Client: What are the two sequences?

Consultant: The target is a DUF4440 domain-containing protein from Lysobacter, or possibly one domain of it: MAALGMTLALSGLTPLAAAAQDPMAAQHRHCEREFERTSEALGDAFARRDLNRFMAGFAEDAVQVNSLGQVLNGKPAITAFYRAVMANEYVFKRTLLAQTISQCSSAVVVDRIEFTIPSAGITLHAIDVANWARVRGQWRLSADTTTPIANP

The starting design is a 64-residue minibinder: SRIEAILRGVADMLGVPYEELREGKIEFDPEALEAMPPEERRRYLIAIILYRSLMKQLREEERE

The predicted pose of the binder on its target:
Amino acid sequence: MAALGMTLALSGLTPLAAAAQDPMAAQHRHCEREFERTSEALGDAFARRDLNRFMAGFAEDAVQVNSLGQVLNGKPAITAFYRAVMANEYVFKRTLLAQTISQCSSAVVVDRIEFTIPSAGITLHAIDVANWARVRGQWRLSADTTTPIANP
Amino acid sequence: SRIEAILRGVADMLGVPYEELREGKIEFDPEALEAMPPEERRRYLIAIILYRSLMKQLREEERE
């Protein structure tokens, strides 16, 4: 006859109490916000044609498969490619398609990008996959692939 | 050089010999461009734009 009263007494734990027992949760939220700021800053640097700020986001041993299908090994080779890209006036837009941040140590970002050269009347559509690693507290882009696609 | 390595990729994309591209002996056929599927034409035109930028940088590098 008192079964309903006992059921209510067993629901005392809240999500806040569970969070207080995971001391790494606050650190993970912090590093995830830092990643999101870093990823956004990289895209902003490309949009502004700021080569130095853009390349600062790359690891020294980063690898890229560029929109020409070439494999570029290392930050100096990737810099030469983007110096040539950024010599042109363009409009850059990206739309986040997928993002995974793993254990405050690695991340994968998939974007749809639109790269428009107004003087030529051309828009390239592509899927970009960026792989990031956190090394000594800093997020660095370790691998990047730009795959041209048909216009949606 | 790094610029030359990227130019070889441009030559491959454009389907032209690297040496002719490097020497500036390449003429682009407007009728062939018009005949391409639109996506292929866009990539080809981007390769041409990169070519111009890379050649400018290479000539500046050689003058120094």

Client: Where does the binder sit?

Consultant: Its first helix lies against the target's Leu68, Gln70 and a helix running through Ala80 and Phe81. Its fourth helix covers the target's Arg83 to Asn88 and reaches Ile117, Ile122, Leu124 and Ala150. All structures and binding outcomes here are computed predictions, with no experimental measurement behind them. Each step mutates the binder and is compared with the reference, the best design so far.

Client: What about alanine 47 to lysine with glutamine 57 to glutamate?

Consultant: Both are in the fourth helix. Ala47 grazes the target's Leu68, while Gln57 lies against the target's Arg83 and hydrogen-bonds to its backbone. The pair is predicted to impair binding severely and is dropped. No reliable pose emerges. Lysine may crowd a nonpolar spot, and glutamate cannot donate a hydrogen bond, but their effects cannot be separated.

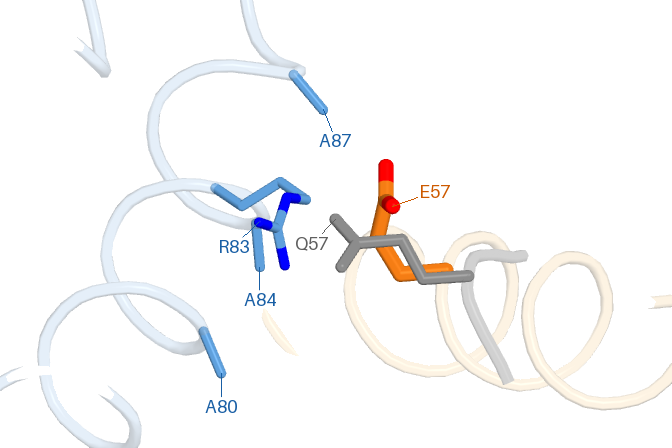
Glutamine 57 to glutamate near the target's Arg83 and Ala84, with the old side chain gray, the new one orange and target residues blue. Throughout, dashed lines are the polar contacts of just the one model drawn; the text follows the consensus of the predictions, so the two can differ.

Client: And arginine 8 to lysine, in the first helix?

Consultant: Arg8 only brushes the target's Gln70. Predicted binding is about the same, so the reference stays. Lysine is equally peripheral and keeps the charge, which probably explains the indifference. Elsewhere, the binder's Arg42 gains a hydrogen bond to the backbone of the target's Thr123.

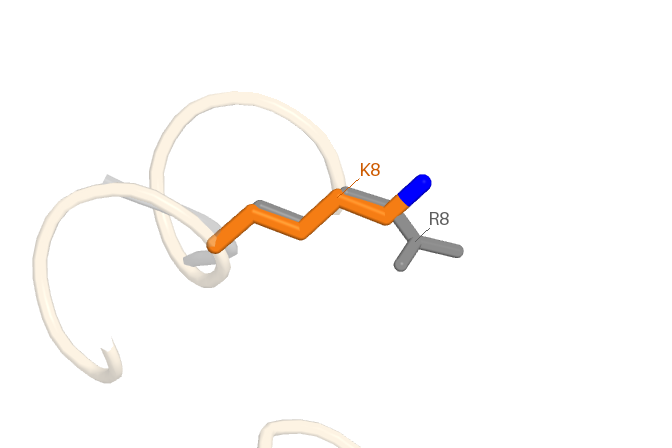
Arginine 8 to lysine, with no target residue close enough to be drawn.

Client: How does glycine 9 to lysine fare alongside leucine 54 to tyrosine?

Consultant: Gly9, in the first helix, lightly touches the target's Leu68 and Gln70. Leu54, in the fourth, rests on the target's Ala84. This step is predicted to impair binding greatly and is discarded. The complex has no dependable pose. Both replacements add bulk and polarity where room may be limited, and either could be responsible.

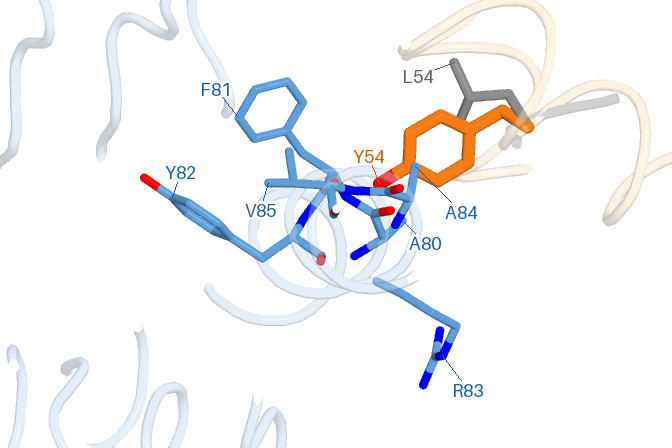
Leucine 54 to tyrosine, laid onto the earlier design's pose, near the target's Ala80, Phe81 and Ala84.

Client: What happens with leucine 50 to tryptophan?

Consultant: Leu50, in the fourth helix, sits against the target's Leu68, Ala84 and Val85. The mutation is predicted to leave binding roughly unchanged, and leucine stays. Tryptophan gives up the target's Ala84 but reaches Phe81, Phe115 and Ile117. This greasy hollow apparently accommodates a large ring, though broader contact brings no evident benefit.

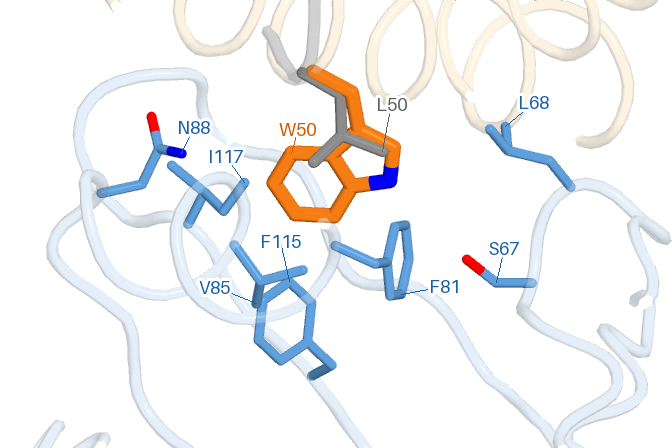
Leucine 50 to tryptophan among the target's Leu68, Phe81, Val85, Phe115 and Ile117.

Client: And glutamine 57 to tryptophan?

Consultant: That replaces the amide bonded to the backbone of the target's Arg83. It is predicted to impair binding, so Gln57 remains. With the pose uncertain, I can only infer that a broad, rigid ring suits this spot less well than a slender, flexible chain.

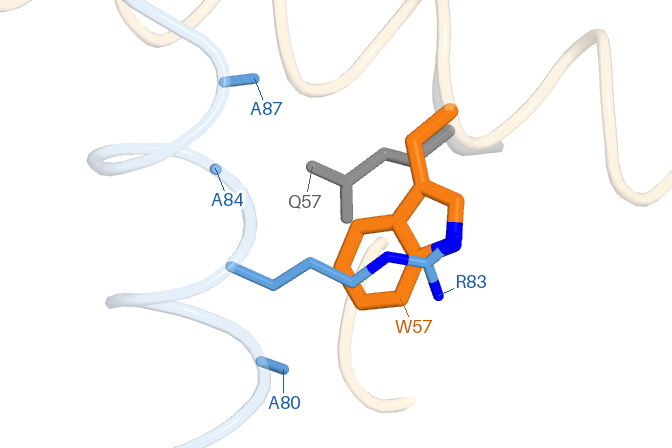
Glutamine 57 to tryptophan beside the target's Ala80, Arg83, Ala84 and Ala87.

Client: What does isoleucine 6 to leucine do?

Consultant: Ile6, in the first helix, leans on the target's Ala80 and Phe81. The swap is predicted to improve binding, and Leu6 enters the reference. It touches the same residues, while the binder's Arg42 now meets the target's Thr123 and bonds to its backbone. The contacts do not clearly explain the gain. Leucine branches farther from the backbone and favors helices, so it may simply fit more comfortably.

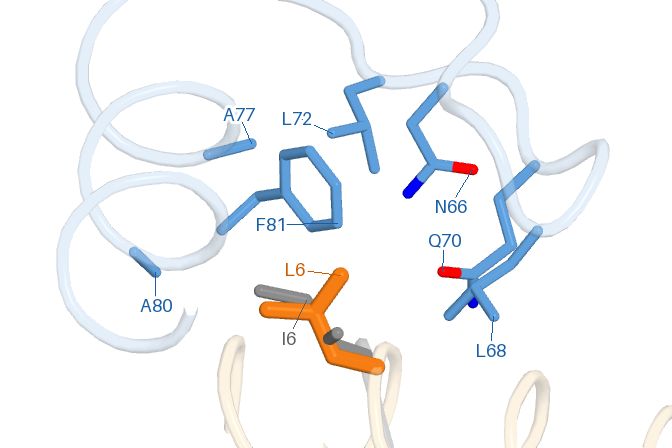
Isoleucine 6 to leucine near the target's Leu72, Ala80 and Phe81.

Client: How about leucine 50 to tyrosine?

Consultant: Leu50 still occupies the hollow lined by the target's Leu68, Ala84 and Val85. Tyrosine is predicted to impair binding sharply and is not kept. No convincing pose forms. Since the larger tryptophan is tolerated, size alone is an unlikely cause, and the hydroxyl may be buried without a partner.

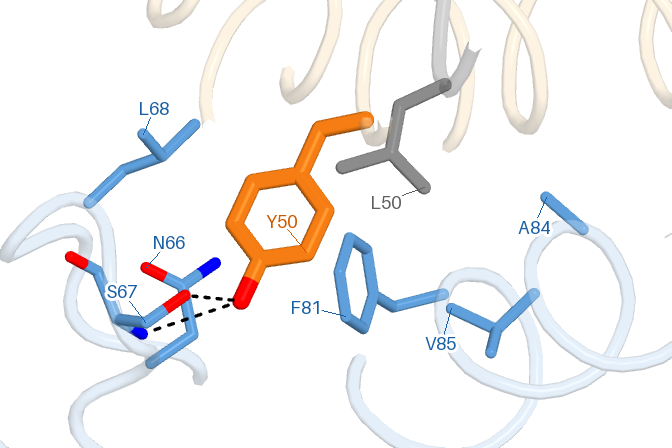
Leucine 50 to tyrosine near the target's Leu68, Phe81, Ala84 and Val85.

Client: Suppose we combine arginine 42 to methionine with leucine 50 to isoleucine?

Consultant: Arg42, in the fourth helix, touches the target's Thr123 and bonds to its backbone, and Leu50 has the same neighbors as before. Together the mutations are predicted to impair binding, so neither stays. Met42 meets the target's Leu124 but cannot make that bond, and Ile50 trades the target's Leu68 for Phe81. The binder's Gln57 also loses its backbone bond. Lost hydrogen bonds or altered packing could each account for the result.

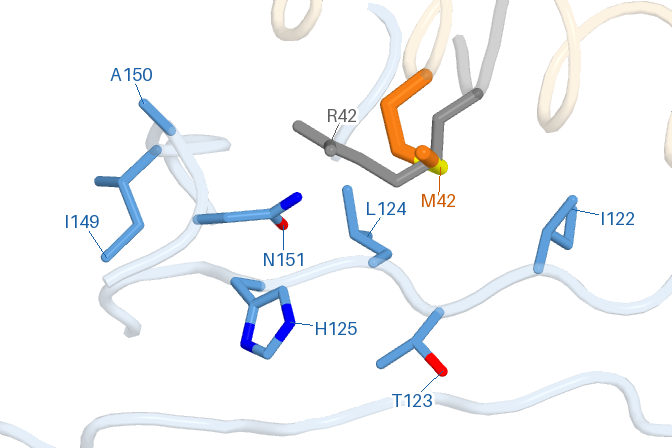
Arginine 42 to methionine beside the target's Ile122, Thr123 and Leu124.

Client: And glutamate 39 to valine with serine 53 to isoleucine?

Consultant: In the fourth helix, Glu39 touches the target's Ala150, and Ser53 hydrogen-bonds to the target's Asn88 and Ala84 backbone. This combination is predicted to impair binding, leaving the reference as it is. Val39 finds no lasting contact, while Ile53 meets the target's Ala84, Val85 and Ile117 without serine's bonds. The pose shifts, and the binder's Ala5 and Arg42 lose their hydrogen bonds, though Leu6 gains one. Bulk at 53 may displace the helix, but neither mutation is isolated.

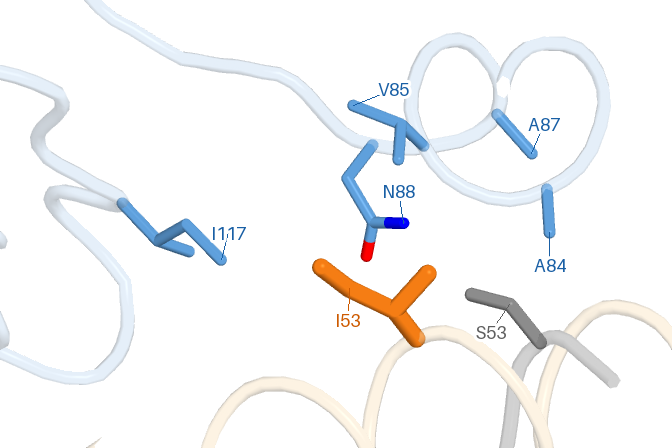
Serine 53 to isoleucine near the target's Ala84, Val85, Asn88 and Ile117.

Client: What about glutamate 39 to isoleucine?

Consultant: Here the charged side chain against the target's Ala150 is the only one replaced. The step is predicted to improve binding, and Ile39 is carried forward. It spreads across the target's Pro148, Ile149 and Ala150, and the binder's Ile46 picks up the target's Phe115. That nonpolar stretch probably prefers a hydrocarbon long enough to reach it over a carboxylate.

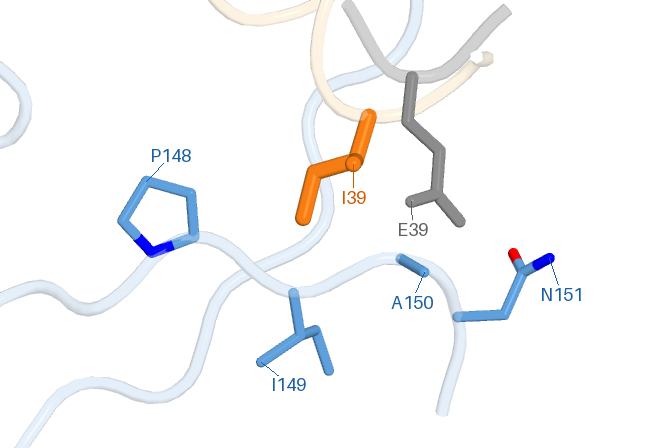
Glutamate 39 to isoleucine beside the target's Pro148, Ile149 and Ala150.

Client: And leucine 6 to phenylalanine?

Consultant: Leu6 nestles against the target's Ala80 and Phe81. The ring is predicted to impair binding heavily, so leucine stays. No trustworthy pose remains. A space that takes isoleucine or leucine may be too tight for a flat, rigid group.

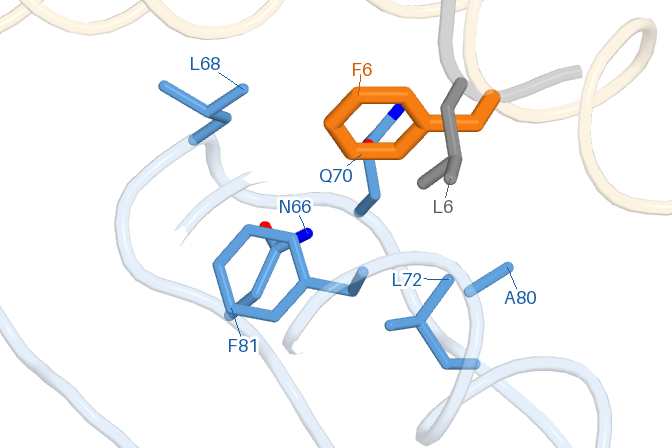
Leucine 6 to phenylalanine near the target's Leu72, Ala80 and Phe81.

Client: How does arginine 43 to leucine turn out?

Consultant: Arg43, in the fourth helix, lies on the target's Pro148. Leucine is predicted to improve binding and joins the reference. It keeps that contact and adds the target's Leu124. Both neighbors are nonpolar, so a compact hydrocarbon plausibly covers them better than a long, charged chain.

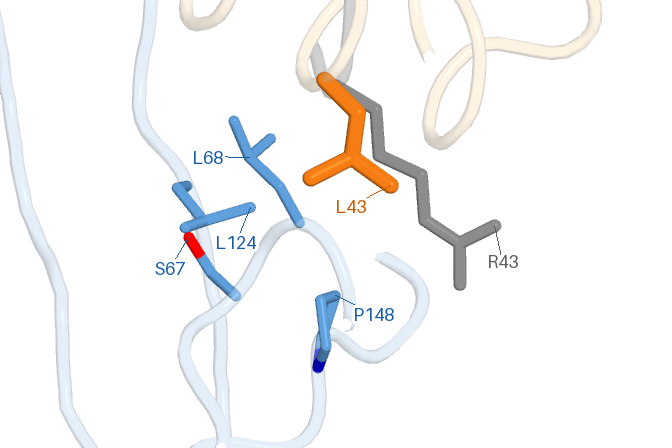
Arginine 43 to leucine near the target's Leu124 and Pro148.

Client: What about isoleucine 46 to phenylalanine, a turn farther along?

Consultant: Ile46 contacts the target's Ile122 and Leu124. This mutation is predicted to improve binding, and the reference takes Phe46. The ring leaves the target's Ile122 but spans Leu68, Phe115, Ile117 and Leu124, while the binder's Ile49 gains the target's Ala120. It probably fills a hydrophobic pocket that isoleucine only partly occupies.

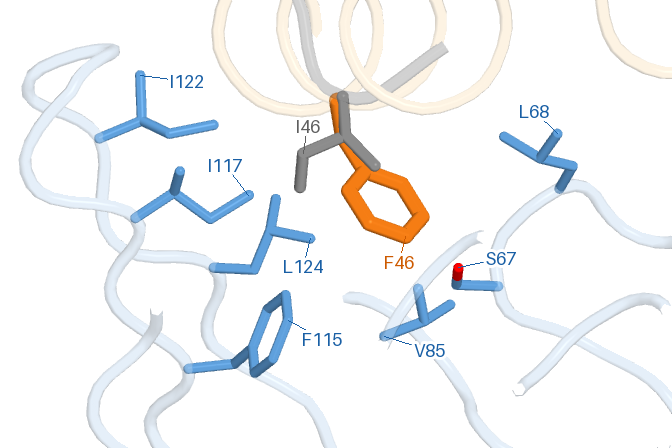
Isoleucine 46 to phenylalanine among the target's Leu68, Phe115, Ile117 and Leu124.

Client: And serine 53 to asparagine?

Consultant: Ser53 bonds to the target's Asn88 and Ala84 backbone. The change is predicted to make little difference to binding, and serine is retained. Asparagine preserves both bonds and also touches the target's Ala87, while the binder's Ile49 loses contact with the target's Asn88. Either small polar residue seems able to do this job.

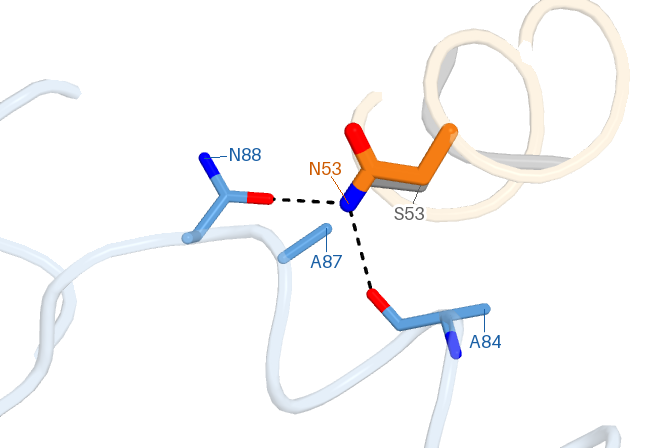
Serine 53 to asparagine beside the target's Ala84, Ala87 and Asn88.

Client: What of methionine 13 to phenylalanine with leucine 45 to lysine?

Consultant: Met13, in the first helix, touches the target's Leu68, and Leu45, in the fourth, touches the target's Ile122. The two together are predicted to improve binding, and both are adopted. Each keeps its partner. The binder's Ala47 now settles on the target's Leu68, while Leu50 loses the target's Leu68 and Val85. Phenylalanine may offer a firmer surface, and lysine may lend its hydrocarbon stem while its charge faces water. The contacts do not reveal which matters.

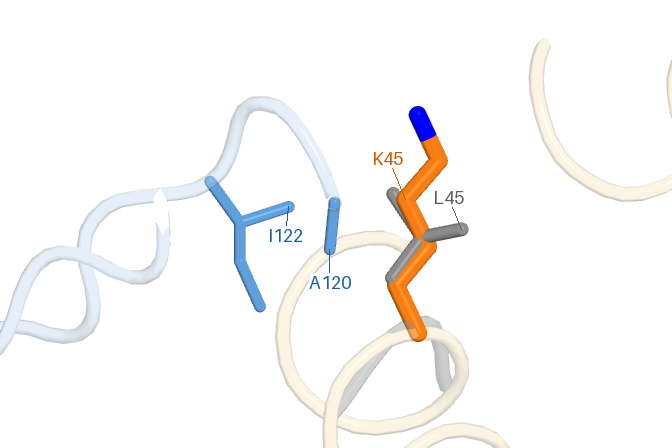
Leucine 45 to lysine near the target's Ala120 and Ile122.

Client: How does serine 53 to asparagine behave in this reference?

Consultant: Ser53 now rests on the target's Ala84 and bonds only to Asn88. Predicted binding is again essentially level, so serine remains. Asparagine restores the bond to the target's Ala84 backbone and reaches Ala87. An extra hydrogen bond need not pay, perhaps because the amide must shed water to form it.

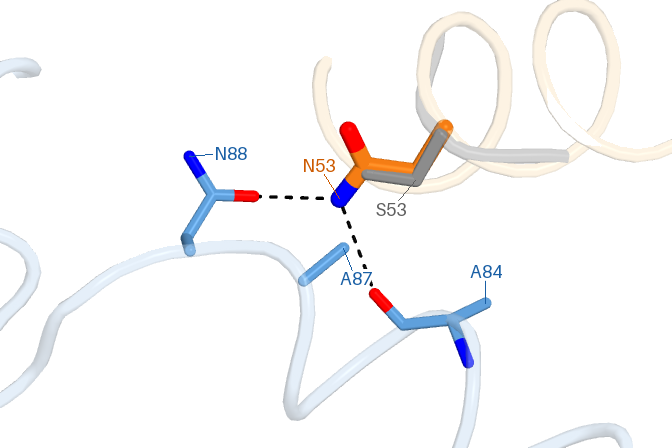
Serine 53 to asparagine, with the target's Ala84, Ala87 and Asn88.

Client: And leucine 6 to methionine?

Consultant: Leu6 at this point contacts the target's Leu72, Ala80 and Phe81. Methionine is predicted to impair binding and is set aside. Of those neighbors it keeps only Phe81. Its backbone bonds to the target's Gln70, but the binder's Ala5 and Arg42 lose their hydrogen bonds. An unbranched chain probably fills this niche less snugly.

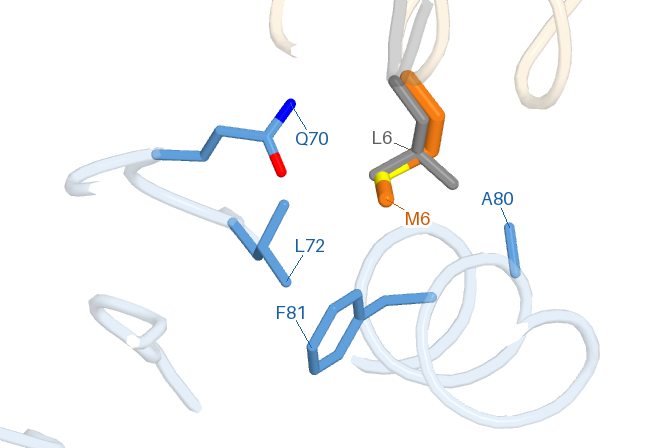
Leucine 6 to methionine near the target's Gln70, Leu72, Ala80 and Phe81.

Client: What about isoleucine 49 to valine with glutamine 57 to methionine?

Consultant: In the fourth helix, Ile49 touches the target's Ala120, and Gln57 still bonds to the backbone of the target's Arg83. The pair is predicted to have little effect on binding and is not adopted. Val49 only skims the target, while Met57 lies along the target's Arg83 and Ala84 without the bond. Packing may substitute for that bond, although the two mutations could also offset each other.

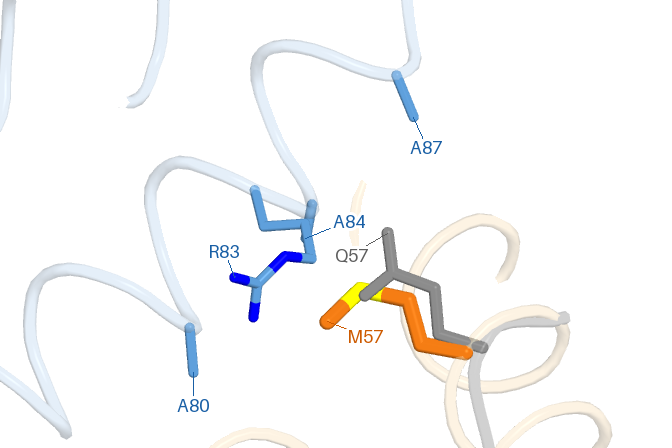
Glutamine 57 to methionine beside the target's Arg83 and Ala84.

Client: And leucine 50 to lysine?

Consultant: Leu50 now sits against the target's Phe81 and Ala84. Lysine is predicted to impair binding drastically, and the reference stands. There is no credible pose. Burying a charge among nonpolar residues is the likely cost, consistent with the result for tyrosine's hydroxyl.

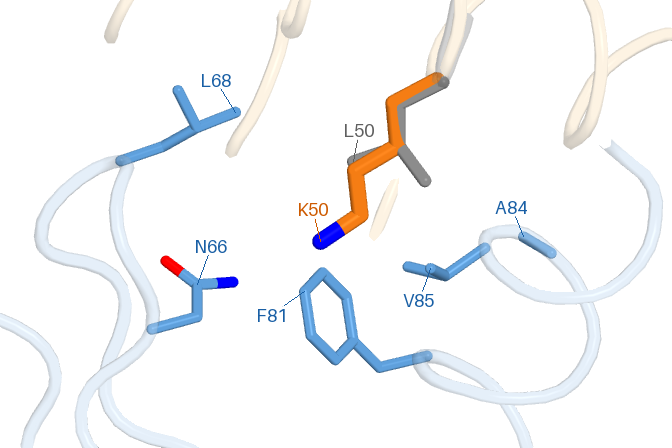
Leucine 50 to lysine, laid onto the earlier design's pose, near the target's Leu68, Phe81, Ala84 and Val85.

Client: Which design comes out best overall?

Consultant: The one carrying Leu6, Phe13, Ile39, Leu43, Lys45 and Phe46. It is predicted to bind far better than the start, with a confidently modelled interface: SRIEALLRGVADFLGVPYEELREGKIEFDPEALEAMPPIERRLYKFAIILYRSLMKQLREEERE

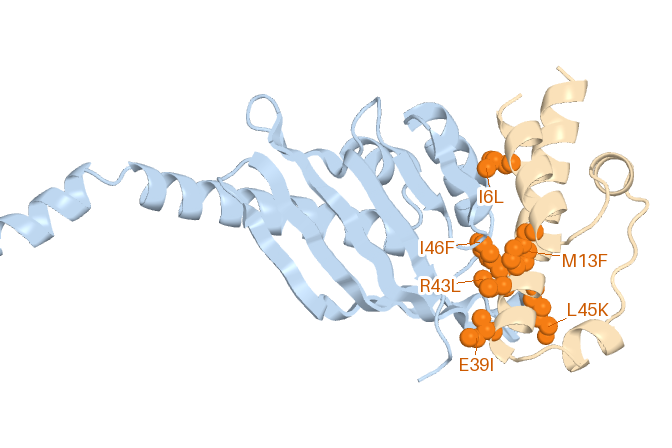
The whole final complex, with the target pale blue, the binder pale orange and side chains that differ from the start as orange spheres.

Client: So what does this target want from a binder?

Consultant: The predictions favor nonpolar side chains shaped to each spot. Binder position 46 does well with phenylalanine among the target's Leu68, Phe115, Ile117 and Leu124. Isoleucine at 39 and leucine at 43 cover the target's Pro148 to Ala150. Position 6 prefers leucine against the target's Phe81, and position 50 takes leucine or tryptophan. Phenylalanine at 13 and lysine at 45 are supported only as a pair.

Around that core, the favored design keeps hydrogen bonds from its Ala5 backbone to the target's Gln70, from Arg42 to the target's Thr123, from Ser53 to the target's Asn88, and from Gln57 to the target's Arg83. Asparagine also serves at 53, and the bond at 57 may be dispensable.

The predictions argue against tyrosine or lysine at 50, phenylalanine or methionine at 6, and tryptophan at 57. Lysine at 9 or 47, tyrosine at 54, glutamate at 57 and isoleucine at 53 are among the suspects too, though each appears only alongside another mutation.